A minibinder for a type III secretion system chaperone

Our starting design is a 71-residue minibinder that lays its first strand alongside a strand of its target, a type III secretion system chaperone from Pseudochelatococcus lubricantis.

Here is the target: MSTLADPTFLFSEFGRKLGLPDLKLDDNNAIRLTFDDIVIDAQYDPDKRHLILLSVIGNLPAAVDTERYANLLEVNLAGLLVGTGAIGLDRQENRLIYADHLSFEGLEQAAFEEFFRQSVNVAEAWRNLISSREFTADARPDAVSAGEQLASLRV

And here is the starting design: SNRRYFELHWFRAAGIIIQVAEDEDGNIIYTVYEREDPDDPDPLAPYVEVDVIDDNDDPDEVIARILEEYG

In silico complex, binder last:
């Protein structure tokens, strides 16, 4: 019994460690976790046995030039060298979205919990980038500094 | 199934978790947790239940009131 790769068991055990007796996915296999102001929406796909994670980072400024988009792509590439998540652009709402996924094949509890910790940290770093004075001002952003911030989140 | 998790709010600096759930009758229930040991450096150190609130007001307003009381 009790393989650790079951989402009900993994969320329940995570909750038990925190003192939350009924942490579980809802009827749509989804859960929303808000860490301060970082919103994490996760949904389990039982057919693919993976958890999809999305975090709306925030709205981009109304007038984002080509250089700022290039900077986002450079930082995104640096992030992919240390993790599996990536940003995307929701053009309808002009929002930056961080997305990742976690395979449940052979997944241990510690890796499950670390995925959320890392995801919150990375989402927070993206939030800091698009909120920075360098990104929101007319001056060009410092891509090296932003890349260093994302790289420092790896363990 | 008694309760369905609606969302979980983790206020890390305040040491507060608020679990928002809908019960079988459609009522919105807020379960308030505080860190058991506020000096424990582990961000995943255990929390303990300190209140259960049944309130039909706007959820953002209810959460704000909880943070004022416990944060």
């Amino acid at each position: 019994m009790s393989t650790l790769a079951d989402p009900t068991f993994l969320f329940s055990e995570f909750g038990r460690k925190l003192g939350l007796p009924d942490l579980k996915l809802d009827d749509n296999n989804a859960i929303r976790l808000t860490f301060d102001d970082i919103v994490i929406d996760a949904q389990y796909d039982p057919d693919k046995r993976h958890l999809i994670l999305l975090s709306v980072i925030g709205n981009l400024p109304a007038a984002v030039d080509t250089e700022r988009y290039a900077n986002l792509l450079e930082v995104n590439l640096a992030g992919l060298l240390v993790g599996t998540g990536a940003i995307g652009l929701d053009r309808q709402e002009n929002r930056l979205i961080y997305a990742d996924h976690l395979s449940f094949e052979g997944l241990e509890q510690a890796a499950f919990e670390e995925f959320f910790r890392q995801s919150v940290n990375v989402a927070e770093a993206w939030r800091n980038l698009i909120s920075s004075r360098e990104f929101t001002a007319d001056a060009r952003p410092d891509a090296v500094s932003a890349g260093e911030q994302l790289a420092s989140l790896r363990v | 199934s008694n309760r369905r998790y609606f969302e979980l709010h983790w206020f890390r600096a305040a040491g507060i978790i608020i679990q928002v759930a809908e019960d079988e009758d459609g009522n919105i229930i807020y379960t308030v947790y505080e860190r058991e040991d506020p000096d424990d450096p582990d961000p995943l150190a255990p929390y303990v239940e300190v209140d259960v609130i049944d309130d039909n007001d706007d959820p953002d307003e209810v959460i704000a009131r909880i943070l004022e009381e416990y944060g």

The binder's Leu8 and Trp10 make backbone hydrogen bonds along target Arg32, Thr34 and Asp36, and its Arg12 forms salt bridges with target Asp36 and Glu124. Nearby, binder Ile17, Tyr33, Leu44 and Tyr47 cover a nonpolar patch around target Leu18 and Leu20. All the structures here are computed, so every binding effect is a prediction rather than a measurement. Each replacement is made in the binder, on the best design so far, and judged against that design.

1. Owing to His9→Tyr, the complex is predicted to strengthen. Both rings rest on target Thr34, so the contacts offer no clear explanation, though tyrosine's larger surface and preference for strands may help. We carry Tyr9 forward.

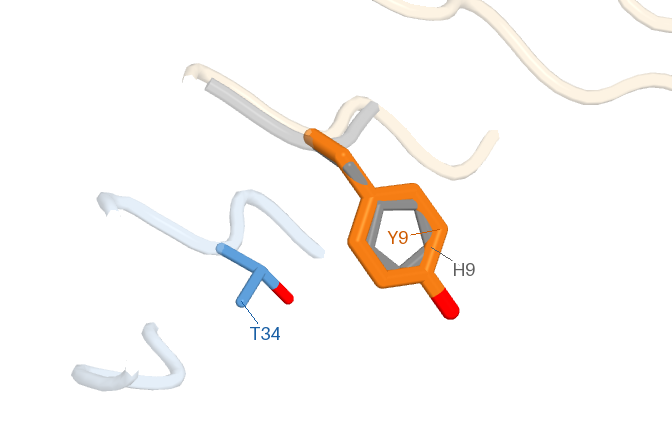
His9→Tyr, with the old side chain in gray, the new one in orange and target Thr34 in blue. Each close-up shows one of several predicted models, with close polar atoms joined by dashes; only those that persist from model to model count as bonds in the text.

2. After Leu8→Val, predicted binding deteriorates sharply. Valine keeps the backbone bonds to target Arg32 and Thr34 and still meets target Leu33. Being one carbon shorter, it may fill the space less well, but the contacts do not establish that. Leu8 stays.

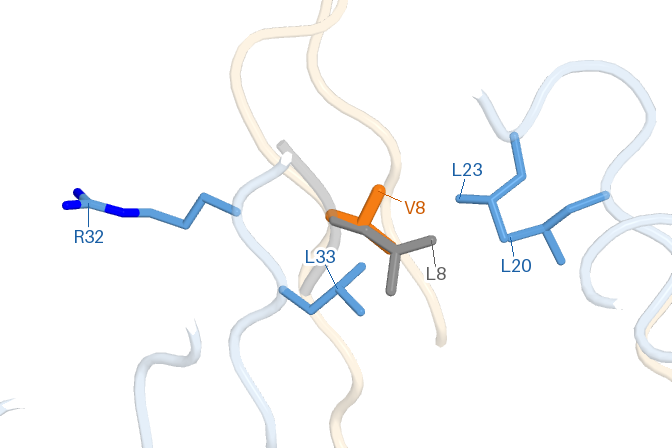
Leu8→Val among target Leu20, Leu23, Arg32 and Leu33.

3. In the Tyr33→Gln + Leu44→Ala variant, the modelled bond with the target is far weaker, and the binder can no longer be placed reliably. Tyr33 had covered target Leu20 and Pro21, and Leu44 had met target Leu18. Stripping nonpolar surface from both spots is the likely cause, though we cannot divide the blame. We keep neither.

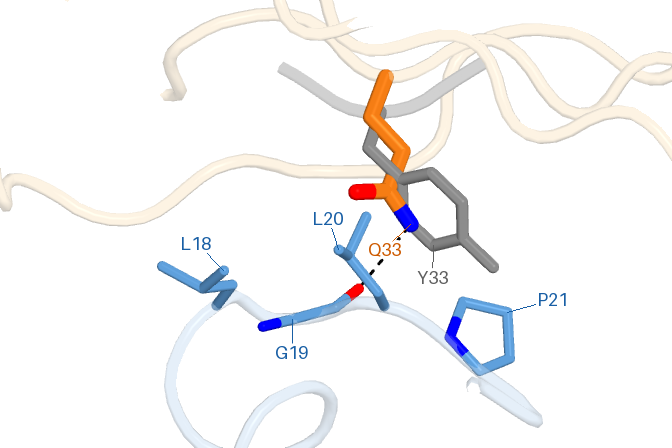
Tyr33→Gln beside target Leu18, Gly19, Leu20 and Pro21.

4. For Phe6→Leu + Leu8→Ile, the affinity prediction is a decline. Position 6 gives up its faint contacts with target Asp26, Ile31 and Arg32, while Ile8 keeps leucine's partners. Binder Arg12 and Leu44 even gain contacts, with target Phe35 and Arg117 respectively, so the loss has no obvious explanation. The pair is dropped.

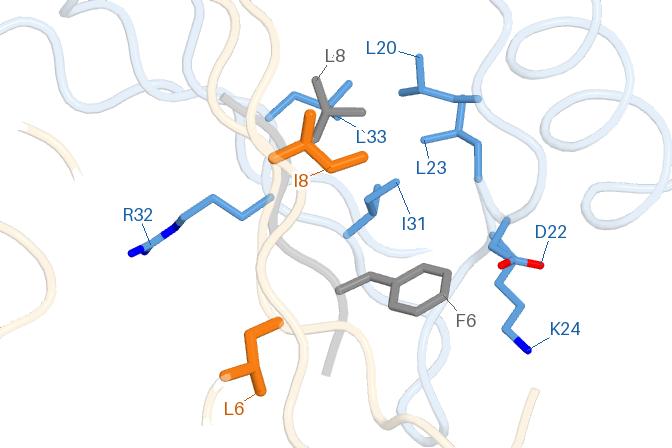
Phe6→Leu + Leu8→Ile near target Leu20, Leu23, Lys24, Arg32 and Leu33.

5. Where Ala13→Phe + Tyr33→Phe is made, computed affinity falls steeply, and no dependable arrangement emerges. Ala13 had only grazed target Asp36, and a bulky ring may crowd that binder loop. Position 33, previously against target Leu20 and Pro21, loses just a hydroxyl. This design cannot separate the two effects, and both replacements are discarded.

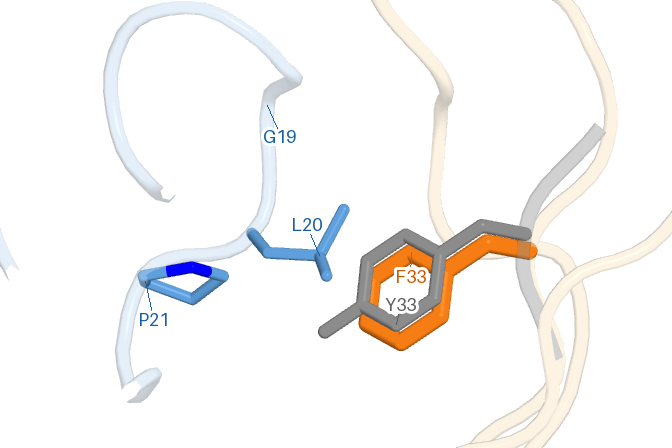
Tyr33→Phe, laid onto the earlier design's pose, with target Gly19, Leu20 and Pro21.

6. Owing to Leu8→Val + Leu44→Phe, the modelled complex strengthens greatly. Val8 keeps the same partners as leucine. But where Leu44 met only target Leu18, Phe44 reaches target Phe14, Leu18, Phe35, Phe116 and Arg117, a largely aromatic pocket that suits a ring. Binder Trp10 also gains target Leu33, binder Arg12 gains target Phe35, and binder Asp42 forms a salt bridge with target Arg117. Since design 2 has Val8 alone on the same background, we can credit Phe44. Both replacements go forward.

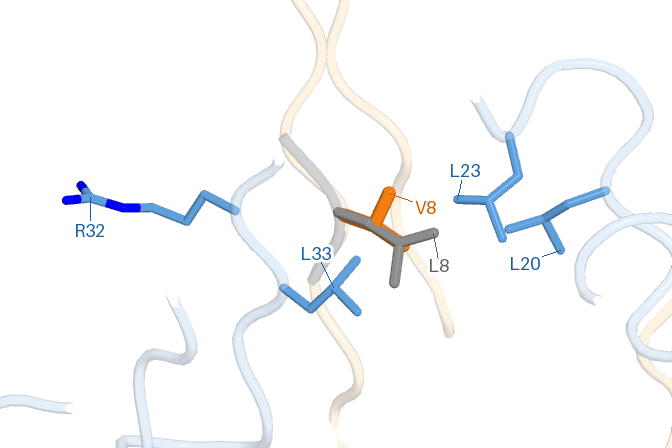
Leu8→Val, shown with target Leu20, Leu23, Arg32 and Leu33.

7. After Phe44→Val, binding is expected to deteriorate severely. Valine only brushes target Lys17 and Leu18, apparently too short to enter the pocket. The Asp42 salt bridge and the contact of Trp10 with target Leu33 vanish too, suggesting that the ring helps seat other parts of the binder. Phe44 stays.

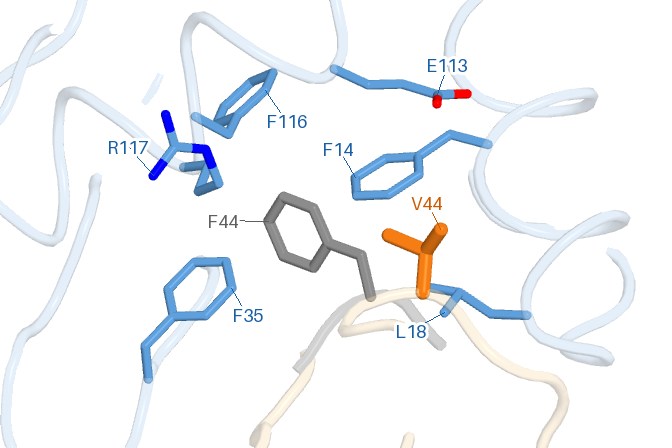
Phe44→Val among target Phe14, Leu18, Phe35, Glu113, Phe116 and Arg117.

8. In the Tyr9→Asp + Tyr47→Asp variant, predicted binding is much weaker, and the binder's position becomes uncertain. The tyrosines had leaned on target Thr34 and Leu18, respectively. Aspartate is short, charged and a poor strand former, so either replacement could cost both packing and backbone pairing. We keep the tyrosines.

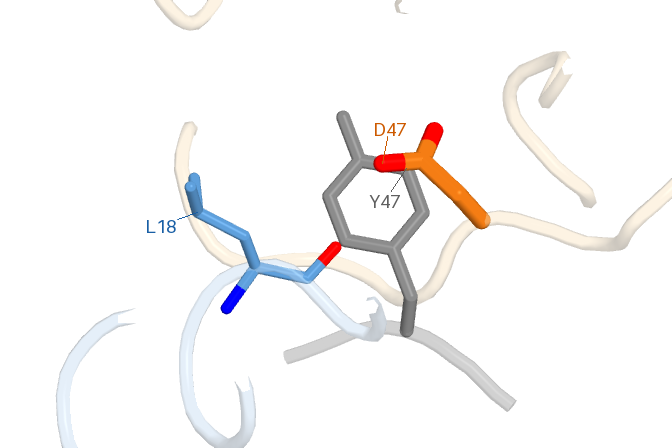
Tyr47→Asp next to target Leu18.

9. For Glu7→Trp + Asp42→Gly, the prediction is a large decline in affinity, with no trustworthy model of the complex. Glu7 had lain against target Arg32, and Asp42 had paired with target Arg117. Removing two acids near arginines may hurt, as may tryptophan's bulk or a loop loosened by glycine. Neither is kept.

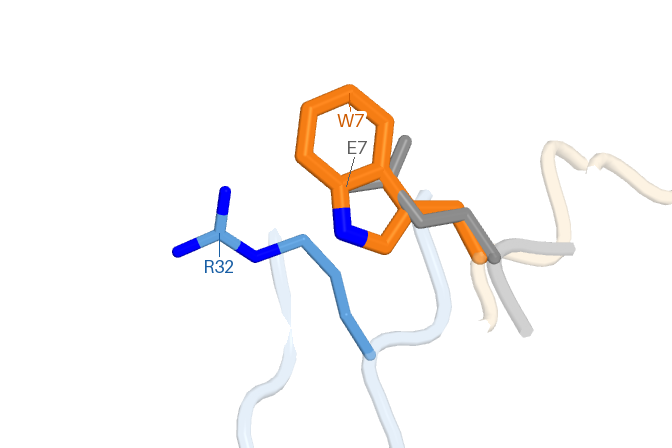
Glu7→Trp beside target Arg32.

10. Where Glu7→Asp + Asp42→Tyr is made, expected affinity slips. Asp7 still meets target Arg32, but Tyr42 gives up the salt bridge to target Arg117 and finds no lasting partner. Binder Tyr5 gains a hydrogen bond to target Asp22, while binder Phe6 leaves target Lys24. The lost salt bridge is a plausible cause, though not an isolated one, and we set the pair aside.

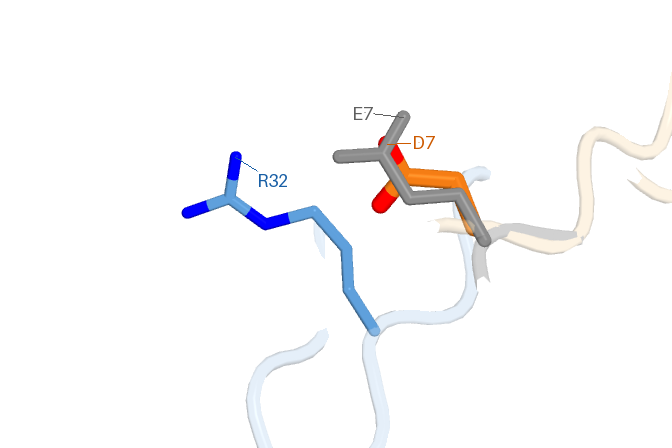
Glu7→Asp beside target Arg32.

11. Owing to Phe6→Leu + Glu7→Asn, the complex is predicted to strengthen. Asn7 stays against target Arg32 and adds a hydrogen bond to target Thr34, whose hydroxyl suits an amide. Leu6 lets go of target Lys24, and binder Tyr5 now rests there and hydrogen-bonds to target Asp22. The new bonds may outweigh binder Arg12 losing touch with target Phe35, but the credit belongs to the pair. Both go forward.

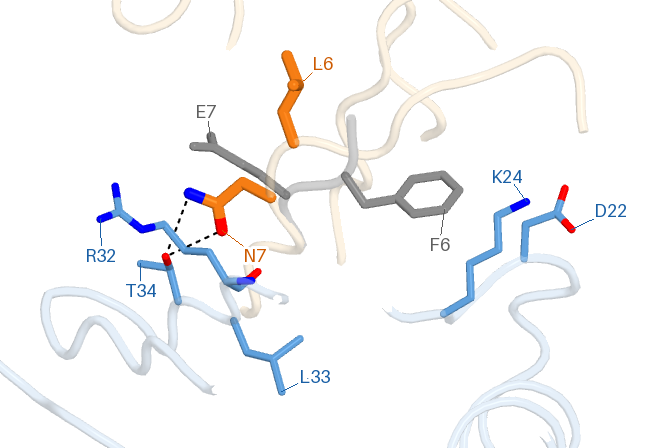
Phe6→Leu + Glu7→Asn with target Asp22, Lys24, Arg32, Leu33 and Thr34.

12. After Trp10→Tyr, computed binding deteriorates markedly. Tyrosine retains the backbone bonds and the contact with target Phe35, but loses target Leu18 and Leu33. A hydrogen bond from binder Gln19 to the backbone of target Asp22 also goes. Perhaps the hydroxyl sits poorly in this nonpolar site. Trp10 stays.

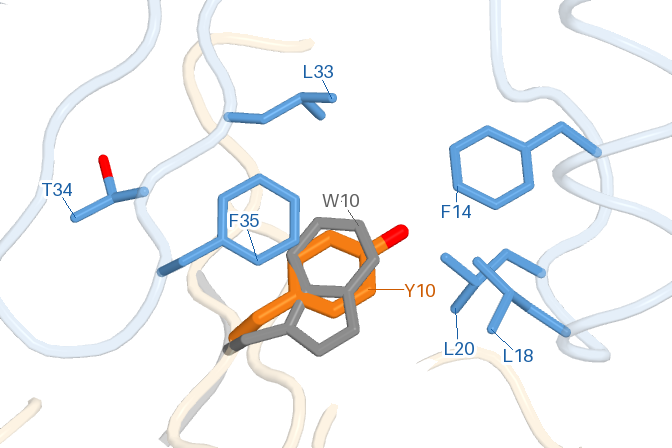
Trp10→Tyr among target Phe14, Leu18, Leu20, Leu33, Thr34 and Phe35.

13. In the Tyr5→Leu + Trp10→Arg variant, the predicted bond with the target is far weaker, and the model cannot settle where the binder goes. Leucine cannot supply Tyr5's hydrogen bond to target Asp22, and arginine brings a charge to where Trp10 met target Leu18, Leu33 and Phe35. Either could be costly, and we take neither.

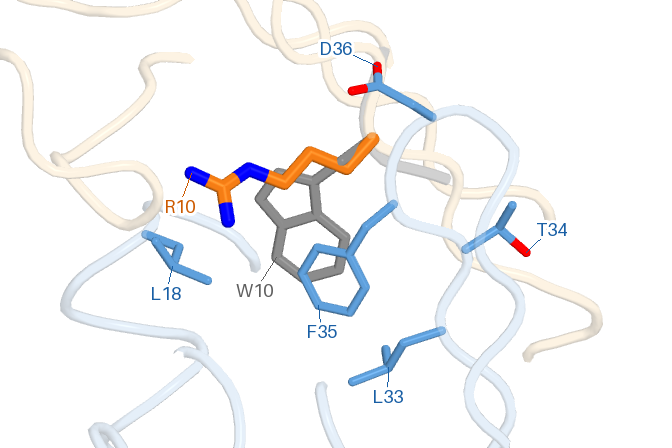
Trp10→Arg with target Leu18, Leu33, Thr34, Phe35 and Asp36.

14. For Pro46→Asp + Tyr47→Phe, modelled affinity shows a steep decline. Locally little changes: Asp46 still skims target Lys17 and Leu18, and Phe47 keeps its backbone bond and packing with the latter. Farther away, binder Trp10, Gln19 and Phe44 lose target Leu33, Asp22 and Phe35, respectively. Proline may brace the loop carrying Phe44, although the missing hydroxyl could also matter. The pair is dropped.

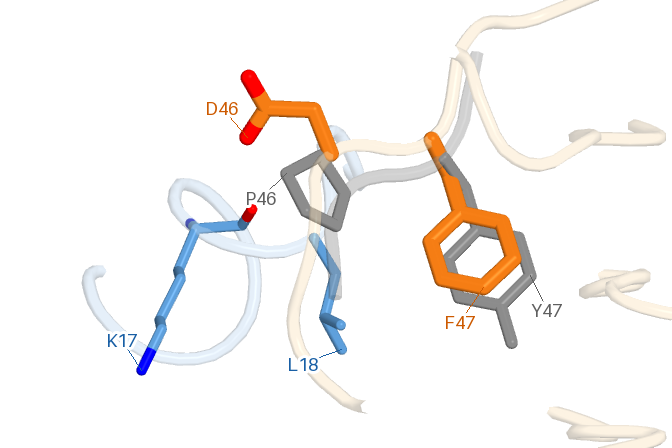
Pro46→Asp + Tyr47→Phe near target Lys17 and Leu18.

15. Where Ala45→Leu is made, predicted affinity is essentially preserved. Both residues make only glancing contact with target Lys17 and Leu18, so the added nonpolar surface seems to find nothing to cover. We stay with Ala45.

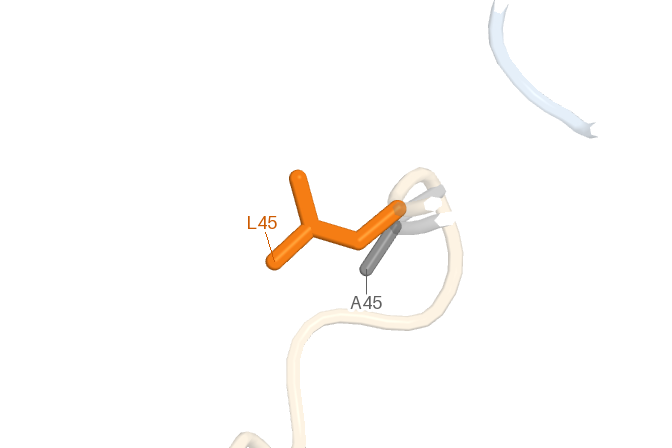
Ala45→Leu, with no target residue close enough to be drawn.

16. Owing to Arg12→Asp + Ala45→Ser, the complex is expected to weaken. Asp12 keeps the backbone hydrogen bond to target Asp36 but loses the salt bridges to target Asp36 and Glu124. Ser45 remains peripheral, and binder Phe44 loses target Leu18. Placing an acid near two acids is the likeliest explanation, though it is not tested alone. Neither replacement is kept.

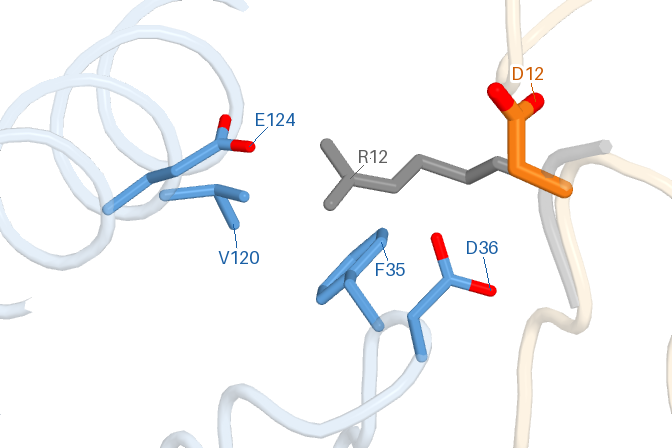
Arg12→Asp near target Phe35, Asp36, Val120 and Glu124.

17. After Trp10→Phe + Tyr33→Phe, predicted binding remains comparable. Phe10 loses target Leu33 but holds target Phe35 and, unlike tyrosine, target Leu18, which fits the idea that a hydroxyl is unwelcome there. Phe33 still covers target Leu20 and Pro21, hinting that Ala13→Phe is the trouble in design 5, although the backgrounds differ. The best design so far stands.

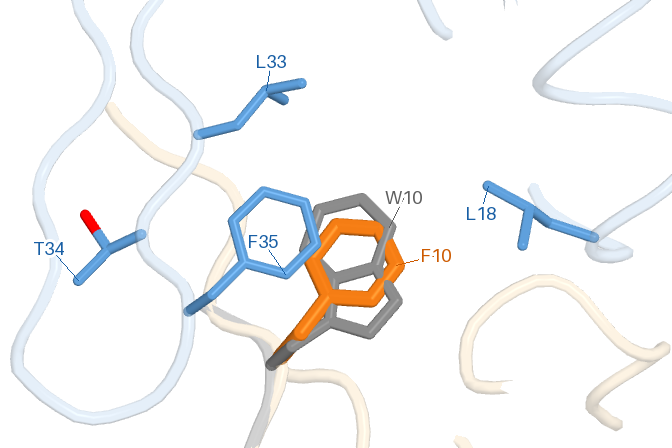
Trp10→Phe with target Leu18, Leu33, Thr34 and Phe35.

The best design overall is design 11, which carries Phe6→Leu + Glu7→Asn + Leu8→Val + His9→Tyr + Leu44→Phe. It is predicted to bind far better than the start, and its interface is modelled with confidence.

Here is its sequence: SNRRYLNVYWFRAAGIIIQVAEDEDGNIIYTVYEREDPDDPDPFAPYVEVDVIDDNDDPDEVIARILEEYG

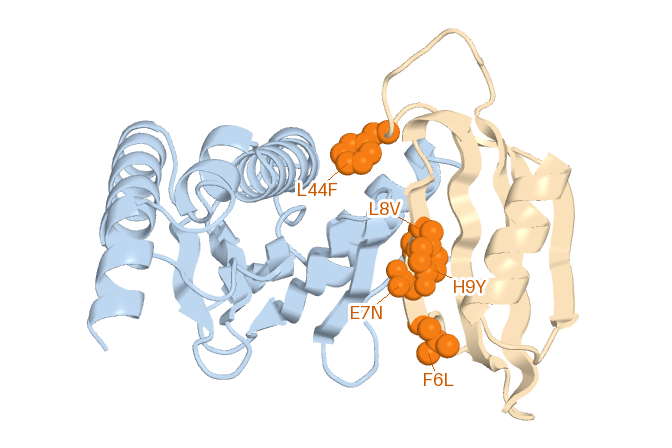
The whole final complex, with the target in pale blue, the binder in pale orange and the side chains that differ from the start as orange spheres.

So what does this target want? The predictions favor a binder strand paired through positions 8 and 10 with the target's stretch from Arg32 to Asp36, and aromatic rings over the nonpolar surface beside it. The clearest preference is phenylalanine at binder position 44, reaching target Phe14, Phe35 and Phe116. Tryptophan, or apparently phenylalanine, suits position 10, while rings at 33 and 47 cover target Leu20 and Leu18. Val8 comes along with Phe44, but leucine is favored in the only direct comparison.

Around that core, the predictions favor tyrosine at 9 and, on evidence from paired replacements, Tyr5 and Asn7 for hydrogen bonds, Arg12 facing the target's acids, Asp42 facing target Arg117, and Pro46 in the loop. They argue against small side chains at 44, a hydroxyl or charge at 10, and trading the interface's tyrosines for small polar residues, and they find no benefit in extra bulk at 45.